Interviewer: The target is an ECF-subfamily RNA polymerase sigma-70 factor from Cytophagales, possibly one domain of it: MKSDFQGFLDNNHRIIAKVCRIYTDSTEDFNDYYQECIVQLWRSFDTFRGASKLSTWTYRVCLNVCLSQLRSKKRTIPTENREIPDIIDEDSALQEERVQELYKAIKLLRESDRAIILLYLEEKSYKEMAEILGITVTNVGAKVNRVKAQLKKIIDERFGH

The starting minibinder is: MREAELIEPFLILFALGEETPEELERAKREFRAYIAARTGLSEEEKRRAIEVFHERVERLARRAQRQ

Predicted structure:
Amino acid sequence: MKSDFQGFLDNNHRIIAKVCRIYTDSTEDFNDYYQECIVQLWRSFDTFRGASKLSTWTYRVCLNVCLSQLRSKKRTIPTENREIPDIIDEDSALQEERVQELYKAIKLLRESDRAIILLYLEEKSYKEMAEILGITVTNVGAKVNRVKAQLKKIIDERFGH
Amino acid sequence: MREAELIEPFLILFALGEETPEELERAKREFRAYIAARTGLSEEEKRRAIEVFHERVERLARRAQRQ
């Protein structure tokens, strides 16, 4: 059972990283959130194997970890951190800058709305999103519509026309 | 992966729209033109990126049709 966990990580580390990326603003926080996700996935790995779909469980654990960590930090005096470098080489830099701007826009959404848009972009069905988020399919549909409009507005304001 | 970074901005912008057949074809044309203009990619890398992008936007469009 636990020997299979390394194989799970090899195949699913990108999911963990994507969730952590939208909830963190520094390499230090990313690494902390990522490691906590691995710990919690490890702790529930054996009990999960009979209860739910692999991707549903993985997203649920990682989202719960990241939301809990983020809410704990909000109880202290928050400090805005702008460590995003502006100096990067042209070929990779233009694409990397666009990607960074899109993730900055996602981070301007409310915490729960980031999960909505992340799962939507990960091509989850509304039924899968409902299972992961613990809400109704109807609620998923309404939230997706509002969050898409909200994110589009943020992107239009940051990139301009 | 380098292809993922190339695809992601176009995929997000498509997903934020209406995901109609017309928008799907426009997204495919725009991504192909973008990839064709790139100078730091081999022809194999270009074909792979276009293939992956087409598959992903088609899946998004199919999901939108079911909703």

Designer: Every structure and binding effect here is a computed estimate, presumably reasonable but unmeasured.

Interviewer: Binder P9 rests against target Q95, V99 and L102, while binder R63 hydrogen-bonds to the target backbone at Y120 and K124. Is the P9A, R63M variant worth pursuing?

Designer: Not for binding, which is predicted to stay about the same, so the starting design remains the parent. A9 only grazes target V99 and L102. M63 loses the hydrogen bonds but lies against target Y120 and E123. A new salt bridge from binder E5 to target R21 may help offset the losses.

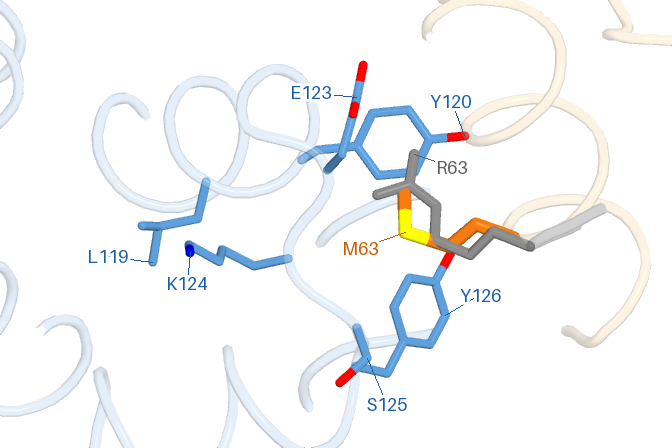
R63M near target Y120, E123 and K124, with the old side chain gray, the new one orange and target residues blue. The close-ups each come from a single predicted structure, whose polar contacts are dashed; the text follows the consensus of the predictions, so the two can differ.

Interviewer: Binder R56 salt-bridges target E123 and hydrogen-bonds to the target's L121 backbone; binder Q67 touches target Y126. Would R56Y with Q67Y bind better or worse than the parent?

Designer: Far worse, in the prediction, with no reliable placement on the target. Tyrosine cannot replace arginine's charge pairing, a plausible cause, though either mutation could be responsible.

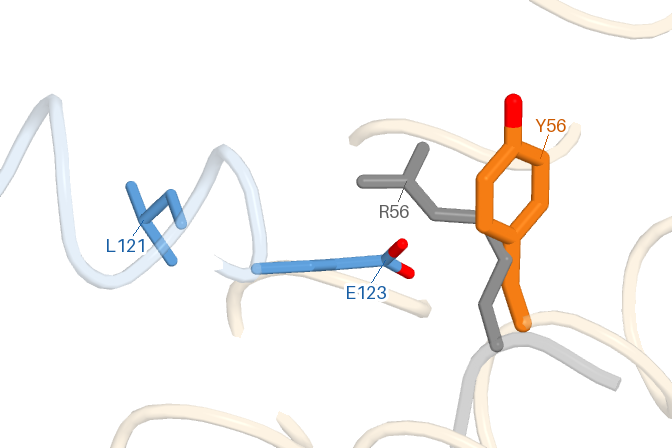
R56Y with target L121 and E123.

Interviewer: Binder E8 hydrogen-bonds to target Y103, and binder R63 to the target backbone. What is the expected effect of E8D with R63K?

Designer: They are expected to diminish binding. The binder shifts, and D8 loses target Y103 and sits near the like-charged target E122. K63 keeps the bond to target K124 but loses that to Y120. Preserving charge apparently cannot make up for altered reach and hydrogen-bonding geometry.

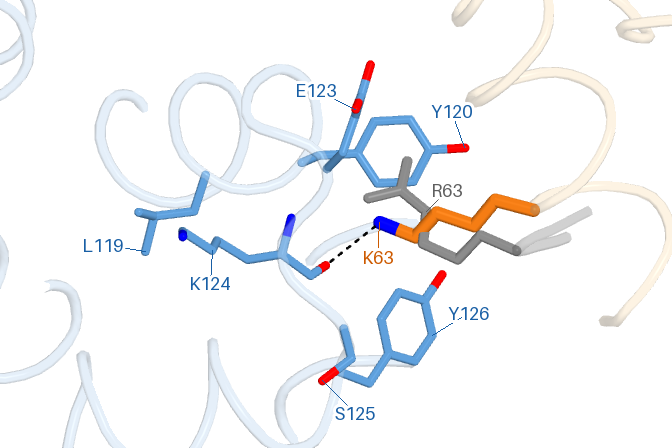
R63K with target Y120, K124 and Y126.

Interviewer: Binder L16 nestles against target K148 and L151, and binder Q67 against target Y126. Is L16H with Q67M worth pursuing?

Designer: No, predicted binding is far worse, and no dependable complex emerges. Polar histidine may suit the target's leucine and lysine hydrocarbon stem poorly, but its effect isn't separated from that of Q67M.

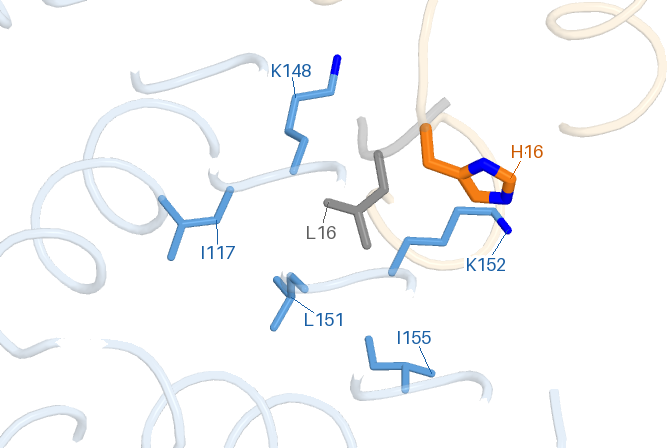
L16H with target I117, K148 and L151.

Interviewer: Binder F10 brushes target R98; binder E19 hydrogen-bonds to target Y120 and salt-bridges K148. Would F10K with E19R bind better or worse?

Designer: Much worse, as modelled, and the binder's position is uncertain. Both mutations put positive charge near positive target residues, so repulsion and the lost salt bridge are likely reasons.

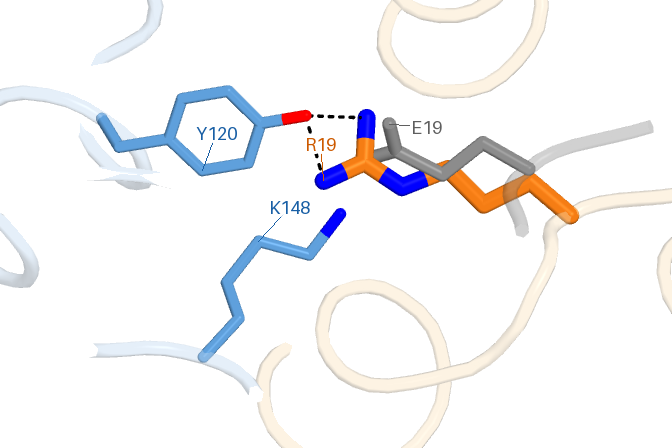
E19R with target Y120 and K148.

Interviewer: Binder L16 contacts target K148 and L151, while binder R56 and R63 grip the target's Y120 to K124 stretch. What should I expect from L16V, R56H and R63P?

Designer: A large predicted loss of binding, with no trustworthy bound structure. Valine is shorter, histidine is mostly uncharged, and proline tends to disrupt helices. Any of these could contribute.

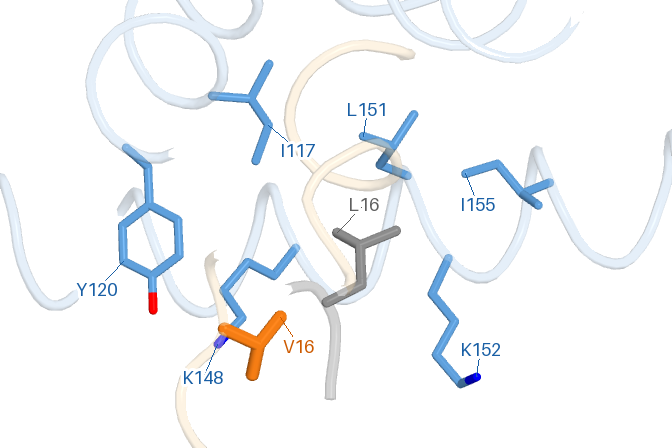
L16V, overlaid on the parent's pose, with target I117, K148 and L151.

Interviewer: Binder E8 bonds to target Y103, and binder L60 leans on target E123. Is E8M with L60N worth taking further?

Designer: No, it is predicted to bind worse. M8 finds no stable partner, and N60 scarcely reaches target E123. The variant seems to surrender a hydrogen bond and packing for nothing in return.

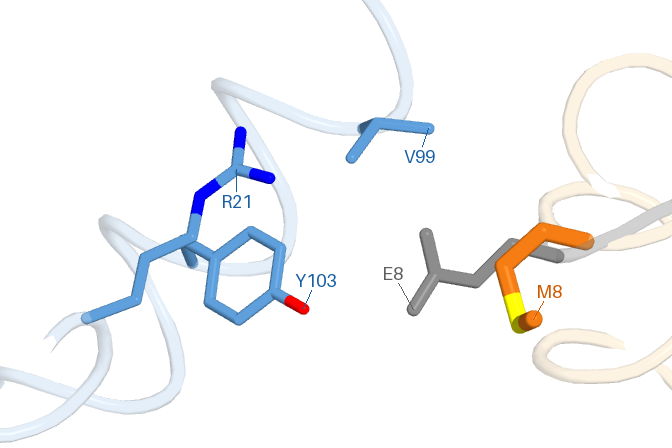
E8M with target R21, V99 and Y103.

Interviewer: Binder E5 makes a backbone hydrogen bond to target Q95, and binder I12 sits against target L102 and L121. Would E5D with I12M bind better or worse?

Designer: Better, by the prediction, so this becomes the parent. D5 just skims target R14. M12 keeps isoleucine's partners and adds target Y103, and binder L16 gains target L121, although binder E8 loses its bond to target Y103. Flexible methionine may fill this hydrophobic patch more fully, but the credit belongs to the pair.

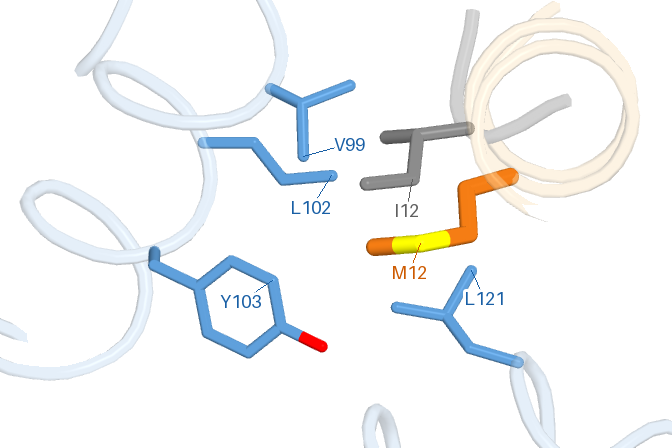
I12M with target L102, Y103 and L121.

Interviewer: Binder R2 has no lasting contact, and binder L11 grazes target E123. Binder A15 touches target Y120 and bonds through its backbone to target K148. What is the expected effect of R2A, L11V and A15M?

Designer: Weaker binding is expected. A2 and V11 change little, while M15 adds target L121 and E123. However, binder E8 loses this parent's salt bridge to target K18, and binder E19 its packing against target Y120. Those losses may outweigh the gain.

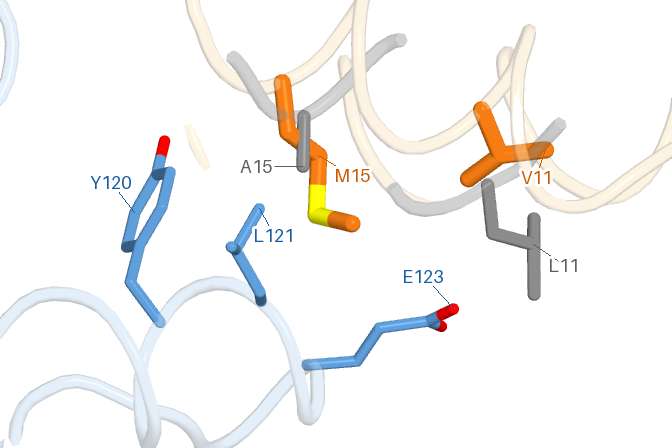
A15M and L11V with target Y120, L121 and E123.

Interviewer: Binder M1 has no steady partner, binder L13 brushes target R98, and binder R63 holds the target backbone. Is the M1S, L13E, R63M variant worth pursuing?

Designer: No, modelled binding is far worse. S1 and E13 only graze target R14 and R98, respectively. M63 meets target Y120 and E123 without the backbone bonds, and binder A15 and L16 lose some packing. Since R63M was tolerated alongside P9A, the other mutations may matter, but the contacts don't explain so large a drop.

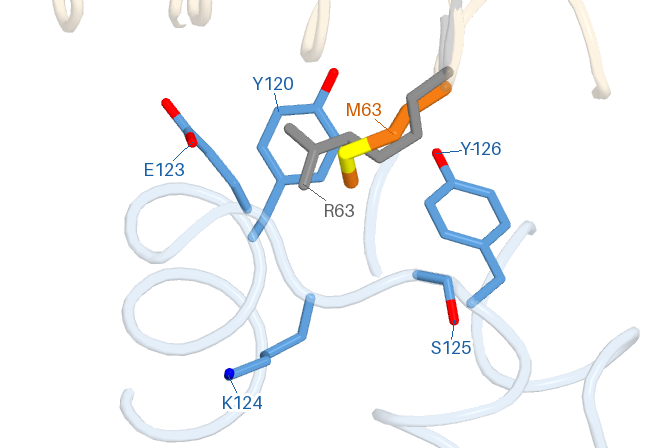
R63M with target Y120, E123 and K124.

Interviewer: Binder R56 pairs with the charge of target E123, and binder L60 lies against the same residue. Would R56V with L60I bind better or worse?

Designer: Far worse is the prediction, with no convincing docked arrangement. Valine cannot form the salt bridge, and both new side chains branch near the backbone, which may destabilize the binder's third helix.

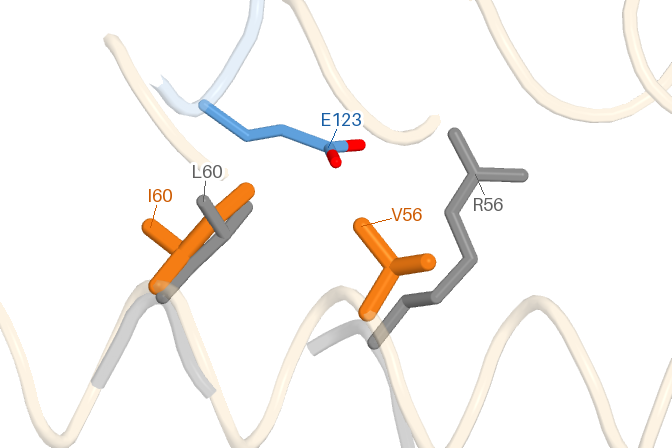
R56V and L60I with target E123.

Interviewer: Binder L13 lightly contacts target R98, and binder R63 bonds to target Y120 and K124. What effect should L13A with R63Y have?

Designer: They are expected to reduce binding. Neither new residue keeps a steady contact, the binder moves, and its L16 leaves target I117 and L121. Losing arginine's backbone bonds is a plausible cause.

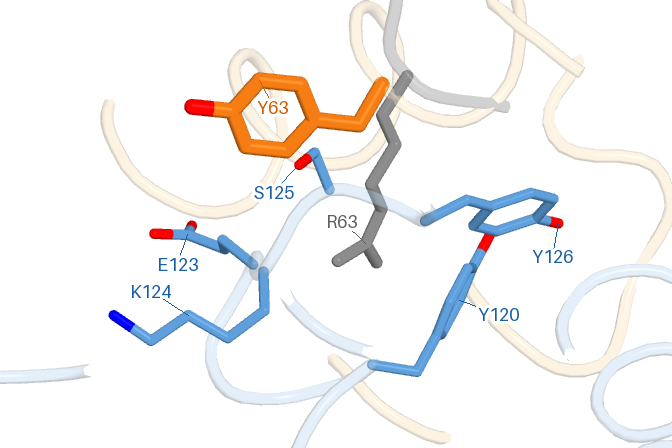
R63Y with target Y120, K124 and Y126.

Interviewer: Binder L11 hardly reaches target E123, while binder R63 has those same backbone bonds. Is L11Y with R63V worth pursuing?

Designer: No, computed binding is much weaker. Y11 hydrogen-bonds to target E123 and the target's L121 backbone, but V63 only skims the target loop. The pose shifts, and binder E8, A15 and L16 lose contacts. The new bonds seem to come at the expense of the wider fit.

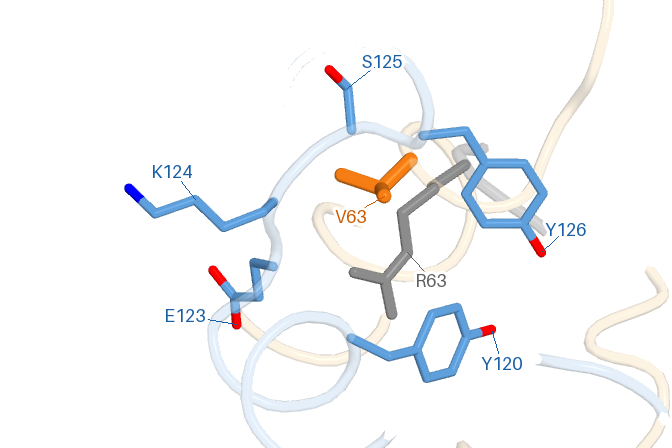
R63V with target E123, K124 and S125.

Interviewer: Binder A4 has no regular partner, and binder L13 grazes target R98. Would A4E with L13A bind better or worse?

Designer: Better, as predicted for the pair, and both mutations enter the parent. E4 lightly touches target R14, A13 has no stable contact, and binder E8 approaches the like-charged target E122. These contacts explain little, though attraction to target R14 may help. The result also points to R63Y as the likelier liability in its pairing with L13A.

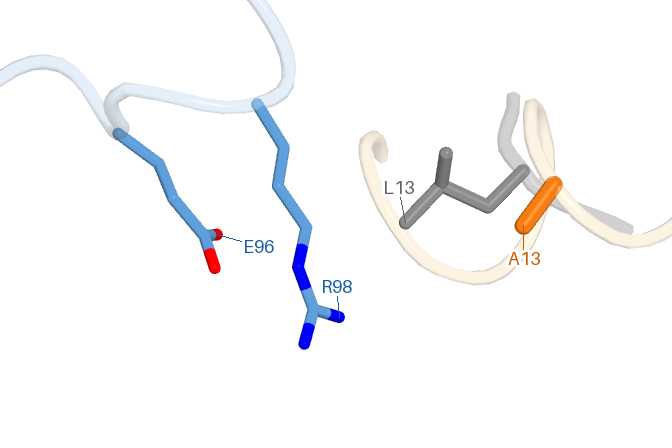
L13A with target E96 and R98.

Interviewer: Binder L11 and Q67 make only glancing contact with target E123 and Y126, respectively. What is the expected effect of L11F with Q67M?

Designer: Binding is expected to fall sharply. F11 presses against target E123, while M67 has no lasting partner. Binder E8, M12 and A15 lose contacts with target K18, L121 and Y120, respectively. As with L11Y, a bulky ring may displace its neighbors, though neither variant isolates that effect.

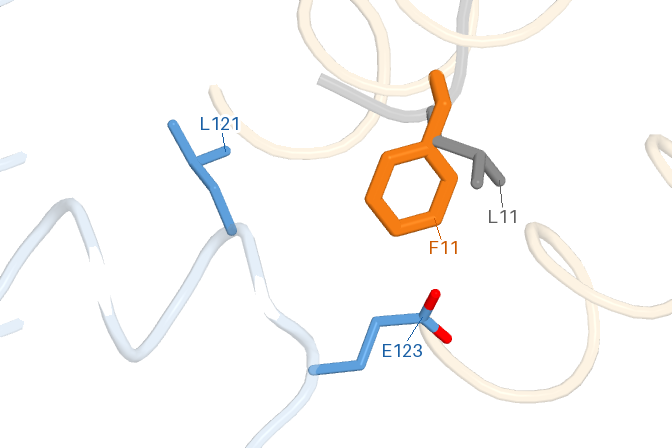
L11F with target L121 and E123.

Interviewer: Binder P9 touches target V99, binder A13 has no steady contact, and binder A15 meets target Y120 and K148. Is the P9L, A13Q, A15I variant worth pursuing?

Designer: Yes, it is predicted to bind better and becomes the parent. L9 spans target E96, R98 and V99, Q13 brushes target R98, and I15 adds target L121. The binder shifts, its E4 and D5 salt-bridging target K18 and R21, while its L16 loses some packing. Leucine may improve both the helix and surface coverage. Bulk alone at binder position 15 is an unlikely explanation, since methionine also reached target L121 in a poorer variant.

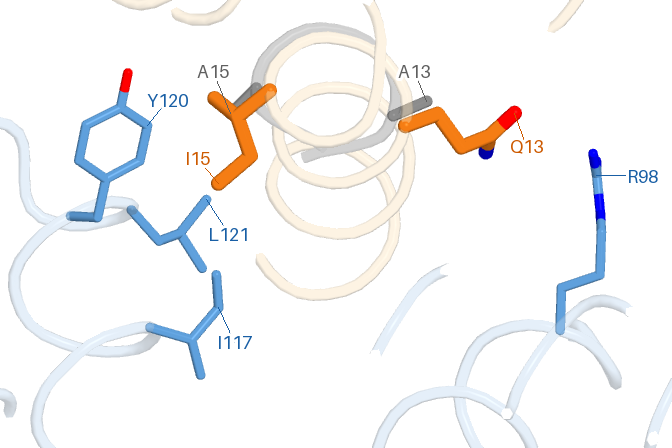
A15I and A13Q with target R98, Y120 and L121.

Interviewer: Binder E8 salt-bridges target K18 but lies near target E122. Binder R56 bridges target E122 and E123 and bonds to the target's L121 backbone. Would E8M with R56H bind better or worse?

Designer: Worse, according to the prediction. M8 settles against target L102, Y103 and L121, and H56 hydrogen-bonds to target E123. The salt bridges at both positions disappear, as does that between binder E4 and target K18. The added packing probably cannot repay them.

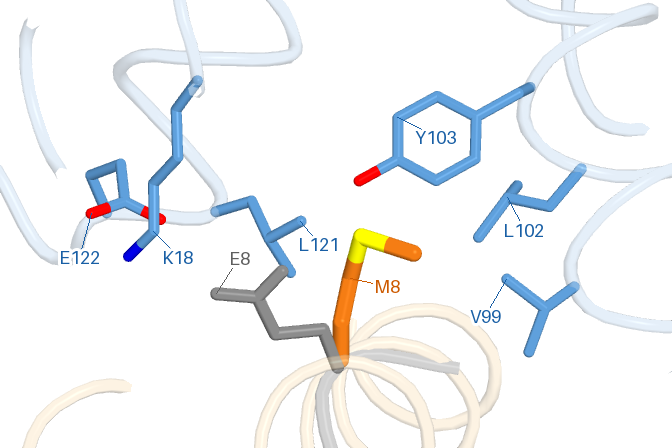
E8M with target K18, L102, Y103 and L121.

Interviewer: Which design is best overall?

Designer: The one carrying A4E, E5D, P9L, I12M, L13Q and A15I relative to the start, with far better predicted binding: MREEDLIELFLMQFILGEETPEELERAKREFRAYIAARTGLSEEEKRRAIEVFHERVERLARRAQRQ

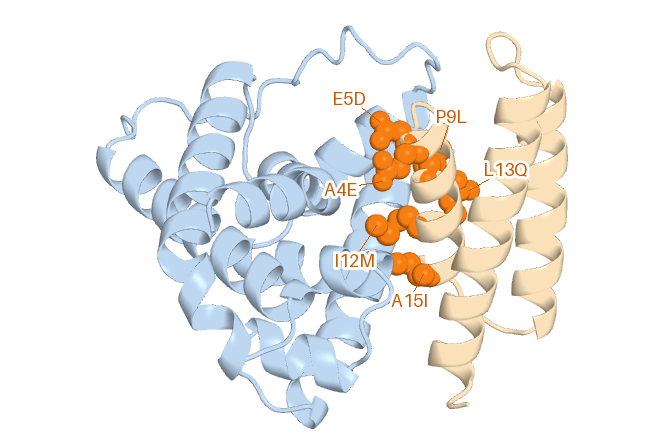
The final complex, with the target pale blue, the binder pale orange and side chains that differ from the start as orange spheres.

Interviewer: What does this target want from a binder?

Designer: The predictions favor a hydrophobic face on the first helix. Binder L9, M12, I15 and L16 cover target V99, L102, I117, Y120, L121 and L151. Acidic residues flank that face: binder E4, D5 and E8 pair with the target's R14, K18 and R21 patch, and binder E19 with target K148.

On the third helix, they favor arginines. Binder R56 and R59 engage the acidic target stretch at E122 and E123, with binder L60 packed alongside, while binder R56 and R63 hydrogen-bond to the target backbone.

Because the mutations came in groups, the cautions are inferences. The predictions disfavor replacing binder E8, L16, R56 or L60, reversing the charge at binder position 19, and placing aromatic rings at position 11. Replacing binder R63 is risky too, with methionine tolerated in only one setting. Extra packing tends to be favored when the surrounding salt bridges survive.